The binder covers a surface of a flavin reductase like domain-containing protein from the Terrabacteria group, made up of a short helix, the long loop that follows it and a neighbouring patch of strands. Every structure and outcome here is a computational prediction, and none comes from a laboratory measurement.

Target sequence: MMPSTINLKEAWSQVPTGVGVLCTTEAEGRIHGITVNSYISISVDHPMIGVSISINSNSHDLIKKNREFGFSILSKDQKNVANYFSSDKEFSLPKNIQFDDLGGNAYGIQNATVQFACSLRDDFFLTDHTLFVATIKNVRFNRIQPLIWHRSGFSELTTRR

Starting minibinder, 91 residues: NLREEIKSKMDLVRSYLESEDYANAVETFLELASIYDELKASGSSDESELELTKELRKFLNKAAAYMALNGVKYPDFDFDDYDFDDFDFQQ

Backbone model:
């Protein structure tokens, strides 16, 4: 039997994930972001990340156009950043969201646990999403505990560094 | 009707936040939060009302996050700790 959308959402919700923000640059340098948890390390030795993005996202066409983007894995204290970028723009960019310039027109969210500068390598159209595969050109990280998403809510790791 | 009231107040919050009228933004936000609490407490199984409740929850979460990220302060309310159940983002 085919899984229902409700059952599949519930099943995926049992799997804890990090929370990422993909940042793209619009005309005149304005930074746009979208919160996702649909990312994967593809290879370390040929450094590649995969990110699945809905074709209806404002970011989708910007990724294809710019071929460069930043990807930030948020820290435990950044749930408000995740909320702000969780849907299409409602409000202007808030004062307390700051970015780091990662080079190559890629921007990371300041104080995120990990920031990747990404250069688009391949894109795979998959009906309602595109899987973007990107080379990681630069990486920055710290030891702040990452923000966790589990069972449709923010959660915490109990592990140490 | 209730849907029109909610949509009108959402537009007011957007306008107040864009103009940096945080006092009125917070007051209107709190009115919407009260409406949300009433909708949750009603326990309705009506699909239209459930969808409205979800839309309102998403808006309140984003508005609270935005106000916290702008350093907005309000007596006896902490936007940094404001959180609704069932937060959604694009997957």
């Amino acid at each position: 039997m085919m899984p229902s959308t409700i059952n599949l959402k519930e099943a995926w919700s049992q799997v804890p994930t990090g929370v990422g923000v993909l940042c793209t640059t619009e005309a005149e340098g304005r930074i746009h972001g979208i919160t996702v948890n649909s990312y994967i390390s593809i290879s370390v030795d040929h450094p590649m990340i995969g990110v699945s993005i809905s074709i209806n996202s404002n970011s989708h066409d910007l990724i294809k156009k710019n071929r460069e983007f930043g990807f930030s894995i948020l820290s435990k204290d950044q749930k408000n950043v995740a909320n702000y970028f969780s849907s299409d723009k409602e409000f202007s960019l808030p004062k307390n969201i700051q970015f780091d310039d990662l080079g190559g027109n890629a921007y990371g969210i300041q104080n995120a646990t990990v920031q990747f500068a990404c250069s688009l390598r391949d894109d795979f159209f998959l009906t309602d999403h595109t899987l973007f595969v990107a080379t990681i050109k630069n990486v920055r990280f710290n030891r702040i505990q990452p923000l966790i998403w589990h069972r449709s809510g923010f959660s915490e790791l109990t592990t140490r560094r | 009707n209730l849907r029109e009231e909610i949509k009108s107040k959402m537009d007011l919050v957007r306008s107040y936040l864009e103009s940096e009228d945080y006092a009125n933004a917070v007051e209107t936000f709190l009115e919407l939060a009260s409406i949300y609490d009433e909708l949750k407490a009603s326990g309705s199984s009506d699909e239209s009302e459930l969808e409205l409740t979800k839309e309102l929850r998403k808006f309140l979460n984003k508005a609270a996050a935005y106000m916290a990220l702008n350093g907005v302060k309000y007596p006896d309310f902490d936007f940094d700790d404001y959180d609704f159940d069932d937060f959604d983002f694009q997957q």

The binder's third helix lies along the target from N80 to I97, its first helix reaches the target loop around F91, and its tail extends to target N37, W149 and F154. Each variant makes replacements in the baseline, the best binder so far, which at first is this starting design.

## Variant 1

What happens with N to S at position 61, A to L at 63, Y to I at 66 and N to A at 70, all in the third helix?

The modelled interface deteriorates, so the baseline stays. Binder I66 still meets target Y84 and F91 but loses the tyrosine's contacts with S92 and P94. Alanine at 70 gives up a hydrogen bond to the target K95 backbone. Either loss could be responsible.

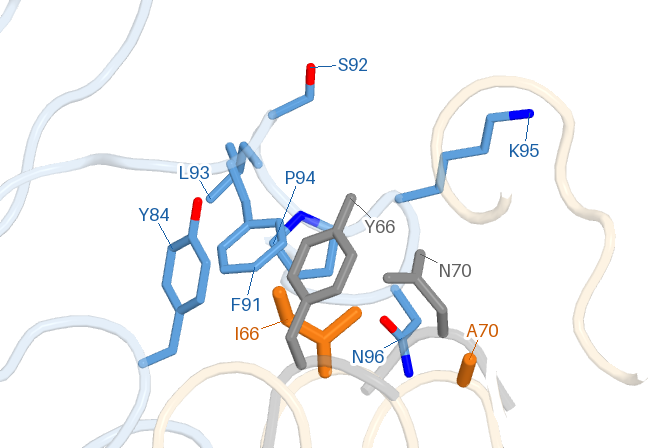
Y to I at position 66 and N to A at 70 near target Y84, F91 and P94, with old side chains gray, new ones orange and target residues blue. These views use one predicted model apiece and draw its polar contacts as dashes; only those that persist from model to model count as bonds in the text.

## Variant 2

How does the binder fare with N to W at position 70 and F to S at loop position 79?

This pair makes the modelled interface deteriorate and is dropped. Tryptophan rests against target P94 and K95 without asparagine's hydrogen bond to the backbone, which suggests that bulk cannot substitute for that bond. Binder F79 only grazes the target, and serine there makes no lasting contact.

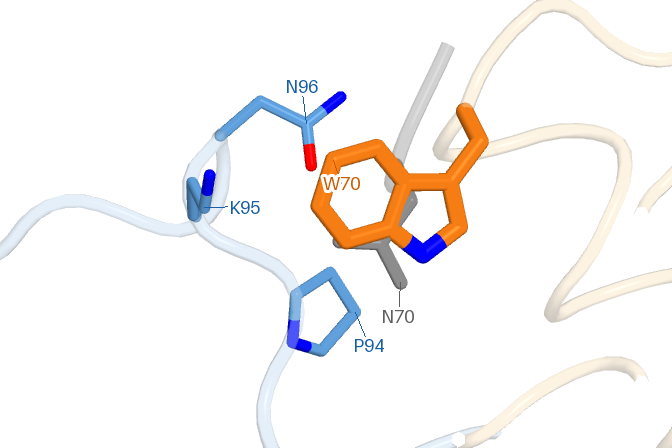
N to W at position 70, beside target P94, K95 and N96.

## Variant 3

What follows from K to A at position 62 and L to A at 69?

The modelled interface deteriorates, and neither is kept. Binder L69 nestles among target N80, V81, Y84, P94 and I97, of which the shorter alanine reaches only P94 and I97, probably leaving a hydrophobic hollow underfilled. Position 62 also loses its hydrogen bond to target S87.

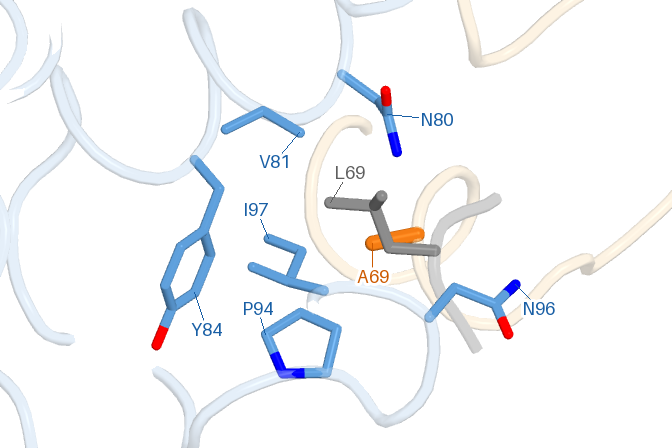
L to A at position 69, among target V81, Y84, P94 and I97.

## Variant 4

What about E to A at position 4, D to E at 80, D to E at 83 and Q to N at 90?

The modelled interface is essentially unchanged, and the baseline stands. Binder positions 4 and 83 have no stable target partner before or after. Position 80 loses a hydrogen bond to target N80, while binder N90 settles against target I34.

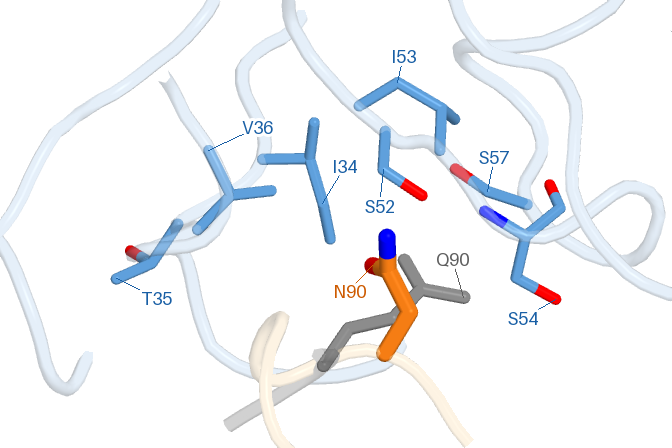
Q to N at position 90, near target I34, T35 and V36.

## Variant 5

Where do E to S at position 20, L to Y at 69, D to A at 80 and Q to H at 91 lead?

The modelled interface deteriorates sharply, and the set is discarded. The binder cannot be placed reliably, so its new contacts are unknown. Tyrosine may be too large for the leucine's hollow, though serine at 20 also removes the charge that pairs with target K95.

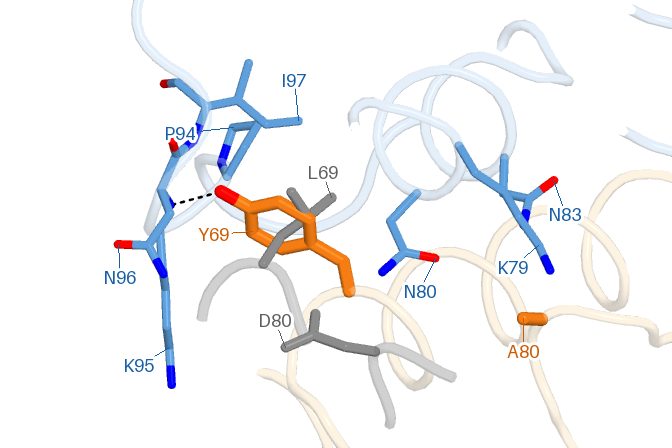
L to Y at position 69 and D to A at 80, with target K79, N80, P94 and I97.

## Variant 6

What comes of G to D at position 71, just past the third helix, and Q to N at 90?

The modelled interface improves, and both enter the baseline. Where glycine merely brushes target N96, aspartate hydrogen bonds to it and forms a salt bridge with the positively charged target K95. Binder N90 lies against target V36. Since N90 also appears in the neutral variant 4, D71 is the likelier cause, although it is not tested alone.

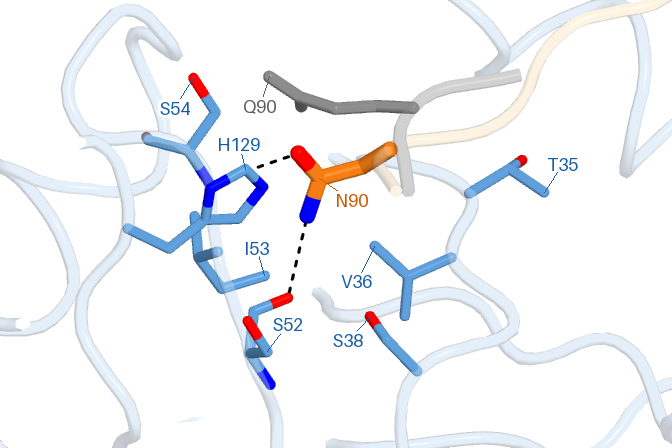
Q to N at position 90, near target V36, S38 and H129.

## Variant 7

How does this baseline respond to N to D at position 70, D to M at 80, D to E at 88 and F to L at 89?

Its modelled interface deteriorates, so none carries forward. Binder D70 preserves the bond to the target K95 backbone, but methionine at 80 loses those to target K79 and N80. Leucine at 89 no longer reaches target V19, T35 or F154, hinting that this patch prefers a broad aromatic ring.

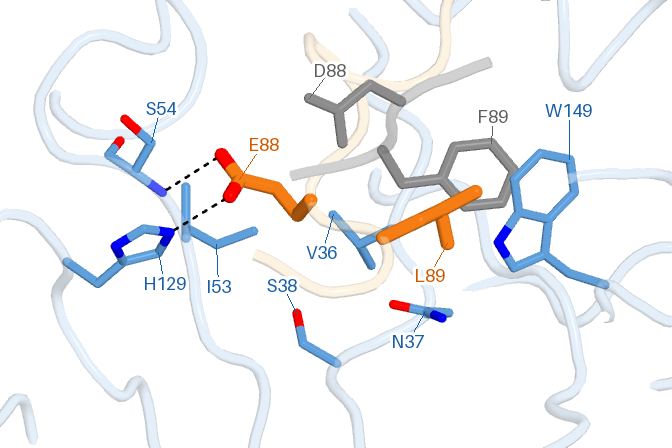
F to L at position 89 and D to E at 88, near target V36, N37 and W149.

## Variant 8

What is the effect of L to I at position 17, in the first helix, with Y to F at 66?

The modelled interface holds steady, and the baseline is retained. Isoleucine touches target F91 as leucine does. Phenylalanine keeps a ring against target Y84, F91 and P94, so the tyrosine hydroxyl seems dispensable.

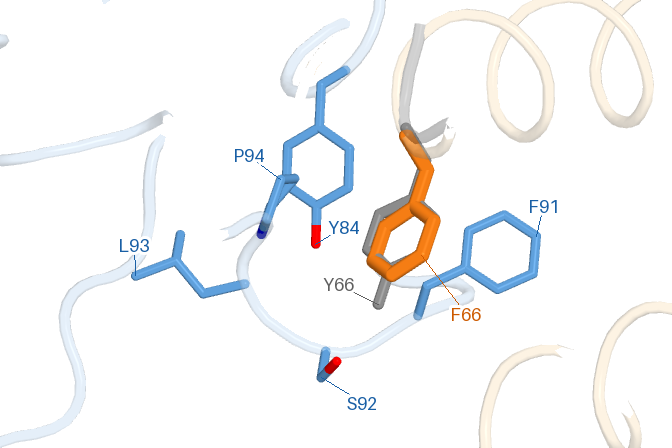
Y to F at position 66, beside target Y84, F91 and P94.

## Variant 9

What if the binder takes E to K at position 18, L to I at 69, D to E at 71 and D to T at 83?

These are set aside because the modelled interface deteriorates. Isoleucine, which branches closer to the backbone, loses target Y84 and the backbone-to-backbone hydrogen bond with target N96. Glutamate at 71 keeps the charge but not the salt bridge to target K95, so length apparently matters. Threonine at 83 trades a salt bridge with target K79 for a hydrogen bond to target N80.

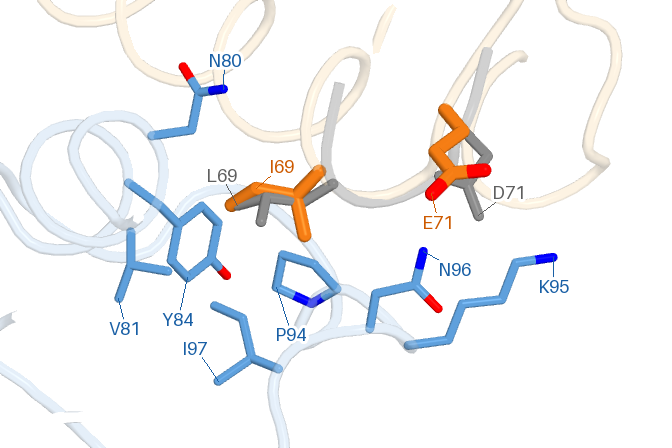
L to I at position 69 and D to E at 71, with target Y84, K95 and N96.

## Variant 10

How do R to E at position 14, E to D at 18, N to L at 70 and D to Q at 86 play out?

Together they cause the modelled interface to deteriorate, leaving the baseline in place. Binder E14 gains a salt bridge with target K89, and binder Q86 meets target W149 and F154. However, leucine's side chain cannot hydrogen bond to the target K95 backbone, and nearby binder L69 loses its backbone pairing with target N96. The losses along this loop may outweigh the gains.

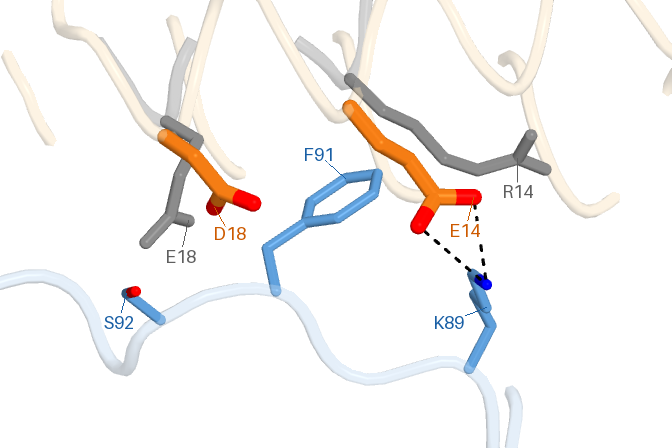
R to E at position 14 and E to D at 18, near target K89, F91 and S92.

## Variant 11

What does Y to F at position 66 do alongside D to A at 80?

Little changes in the modelled interface, and the baseline remains. Phenylalanine keeps all the tyrosine's packing partners. Alanine gives up hydrogen bonds to target K79 and N80, which suggests that they contribute little.

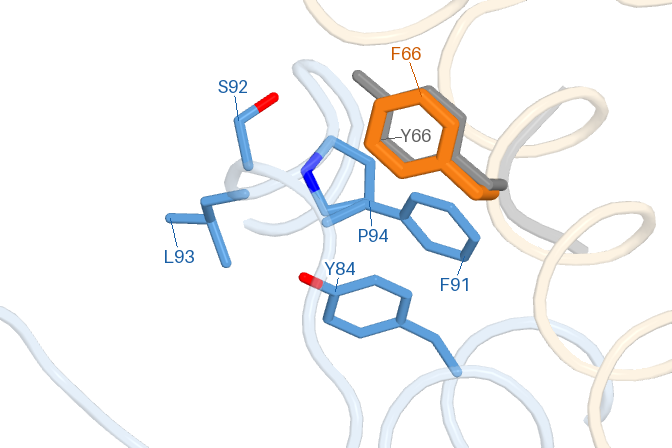
Y to F at position 66, with target Y84, F91, S92 and P94.

## Variant 12

What results from L to A at position 69 with F to M at 87?

The modelled interface deteriorates severely, and both are rejected. No dependable bound arrangement emerges. In the baseline, binder L69 fills the hollow by target V81 and I97, while binder F87 leans on target W149 and F154. Disturbing the helix and tail anchors together may leave too little hydrophobic contact.

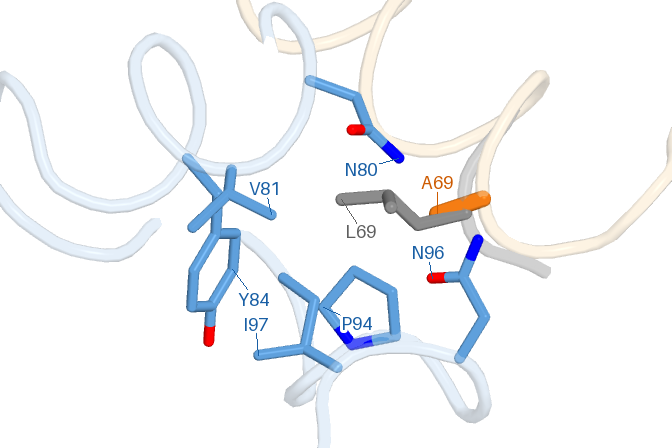
L to A at position 69, near target V81, Y84 and I97.

## Variant 13

How about L to S at position 69, D to W at 71, D to S at 80 and Q to H at 91?

A large deterioration of the modelled interface rules these out. The binder's placement is too uncertain for contacts to be read. Small, polar serine is presumably a poor match for the leucine's hollow, and tryptophan lacks the charge that pairs binder D71 with target K95.

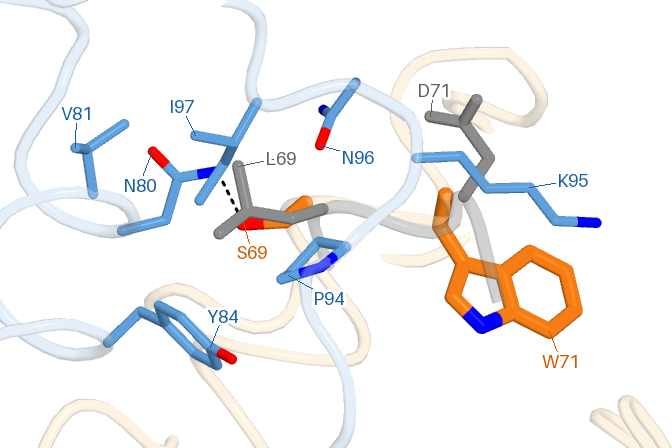
L to S at position 69 and D to W at 71, with target Y84, K95 and I97.

## Variant 14

What happens when Y to F at position 66 accompanies F to L at 87?

The modelled interface stays about level, and neither is adopted. The ring at 66 keeps its partners. Leucine at 87 loses target N83 but still covers target S86, W149 and F154, so a sizeable hydrophobic side chain may suffice there.

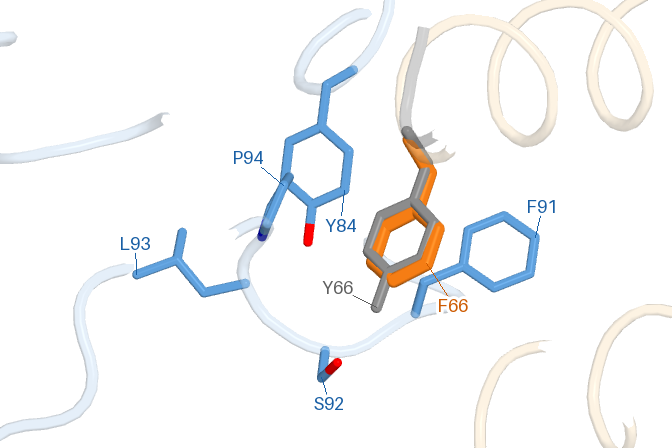
Y to F at position 66, next to target Y84, F91 and P94.

## Variant 15

Where do R to K at position 14, N to S at 61, L to R at 69 and F to V at 89 take the design?

The modelled interface deteriorates greatly, and the baseline is kept. With no trustworthy placement, any explanation is an inference. Arginine would bring a charge into a largely hydrophobic hollow, and valine offers far less surface than phenylalanine to target V19, W149 and F154.

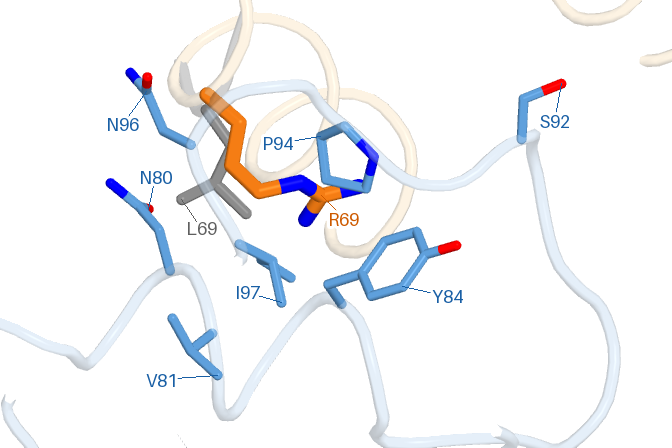
L to R at position 69, overlaid on the earlier design's pose, among target V81, Y84, P94 and I97.

## Variant 16

What do K to V at position 62, Y to F at 66, D to A at 80 and D to N at 81 bring?

With these the modelled interface improves, and the variant becomes the baseline. Valine gives up lysine's hydrogen bonds to the target backbone but stays against target E90 and F91. Binder N81 hydrogen bonds to target K79, which aspartate only skims, and binder K58 now meets target S87. The replacements at 66 and 80 are neutral in variant 11, so the gain probably involves V62, N81 or both.

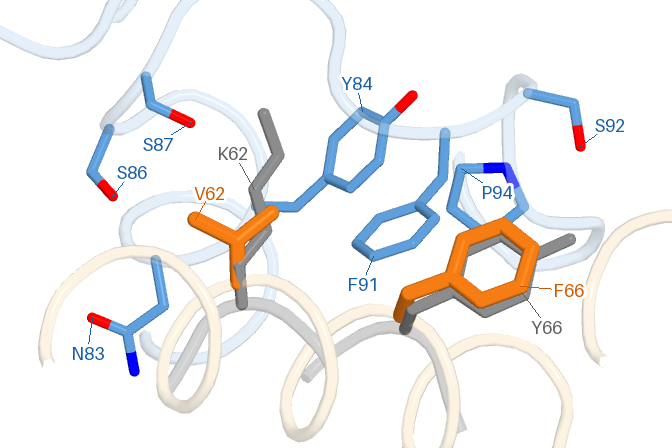
K to V at position 62 and Y to F at 66, near target Y84, S87 and F91.

## Variant 17

How does the design respond to N to F at position 70 and F to Y at 79?

The modelled interface deteriorates steeply, and the pair is dropped. Phenylalanine touches target P94 and K95 but cannot make asparagine's hydrogen bond, while binder Y79 finds no stable partner. The binder shifts, and its L69 loses backbone pairing with target N96. The ring at 70 may displace the helix end, though the contacts do not fully explain so large a decline.

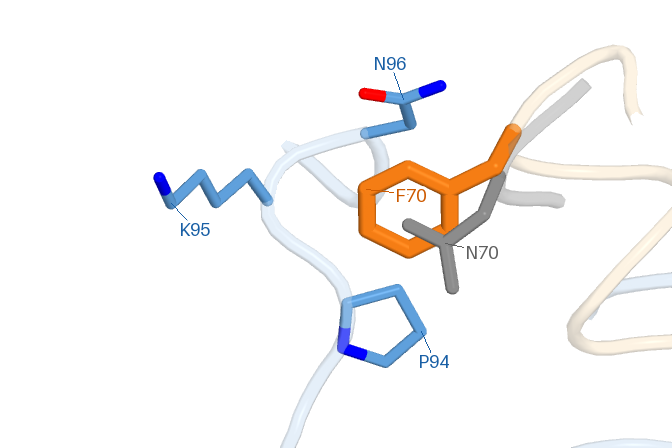
N to F at position 70, beside target P94, K95 and N96.

## What the target wants

The best design is variant 16, whose modelled interface is confidently placed and greatly improved over the start. It carries V62, F66, D71, A80, N81 and N90.

Final sequence: NLREEIKSKMDLVRSYLESEDYANAVETFLELASIYDELKASGSSDESELELTKELRKFLNVAAAFMALNDVKYPDFDFANYDFDDFDFNQ

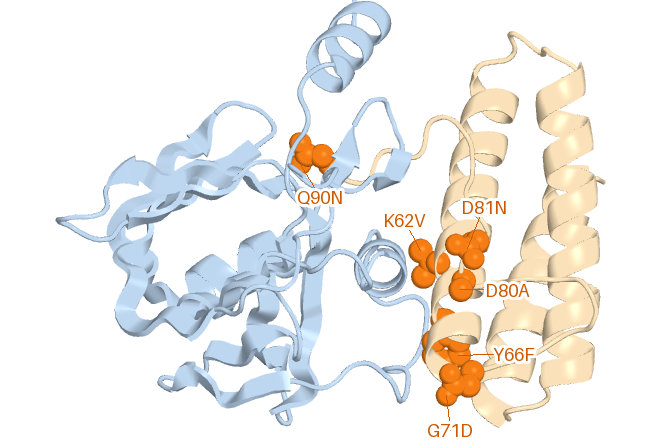
The final complex, with the target pale blue, the binder pale orange and side chains that differ from the start as orange spheres.

The predictions favor a hydrophobic helix face with polar residues at its end, although replacements always come in groups, so individual roles remain inferences. Leucine at binder position 69 fits among target V81, Y84, P94 and I97, and every variant replacing it fares worse. Either Y or F at 66 suits target Y84, F91 and P94, while binder L17, F59, V62 and A63 surround target F91. Asparagine at 70 bonds to the target K95 backbone, and a short acidic side chain at 71 meets that lysine's charge.

Beyond the helix, the predictions favor phenylalanine at 89 and F or L at 87 against target W149 and F154, with binder N81 and D83 as polar partners for target K79. Position 80 tolerates alanine. They argue against shrinking, enlarging or charging position 69, placing hydrophobic side chains at 70, lengthening 71 or removing the ring at 89.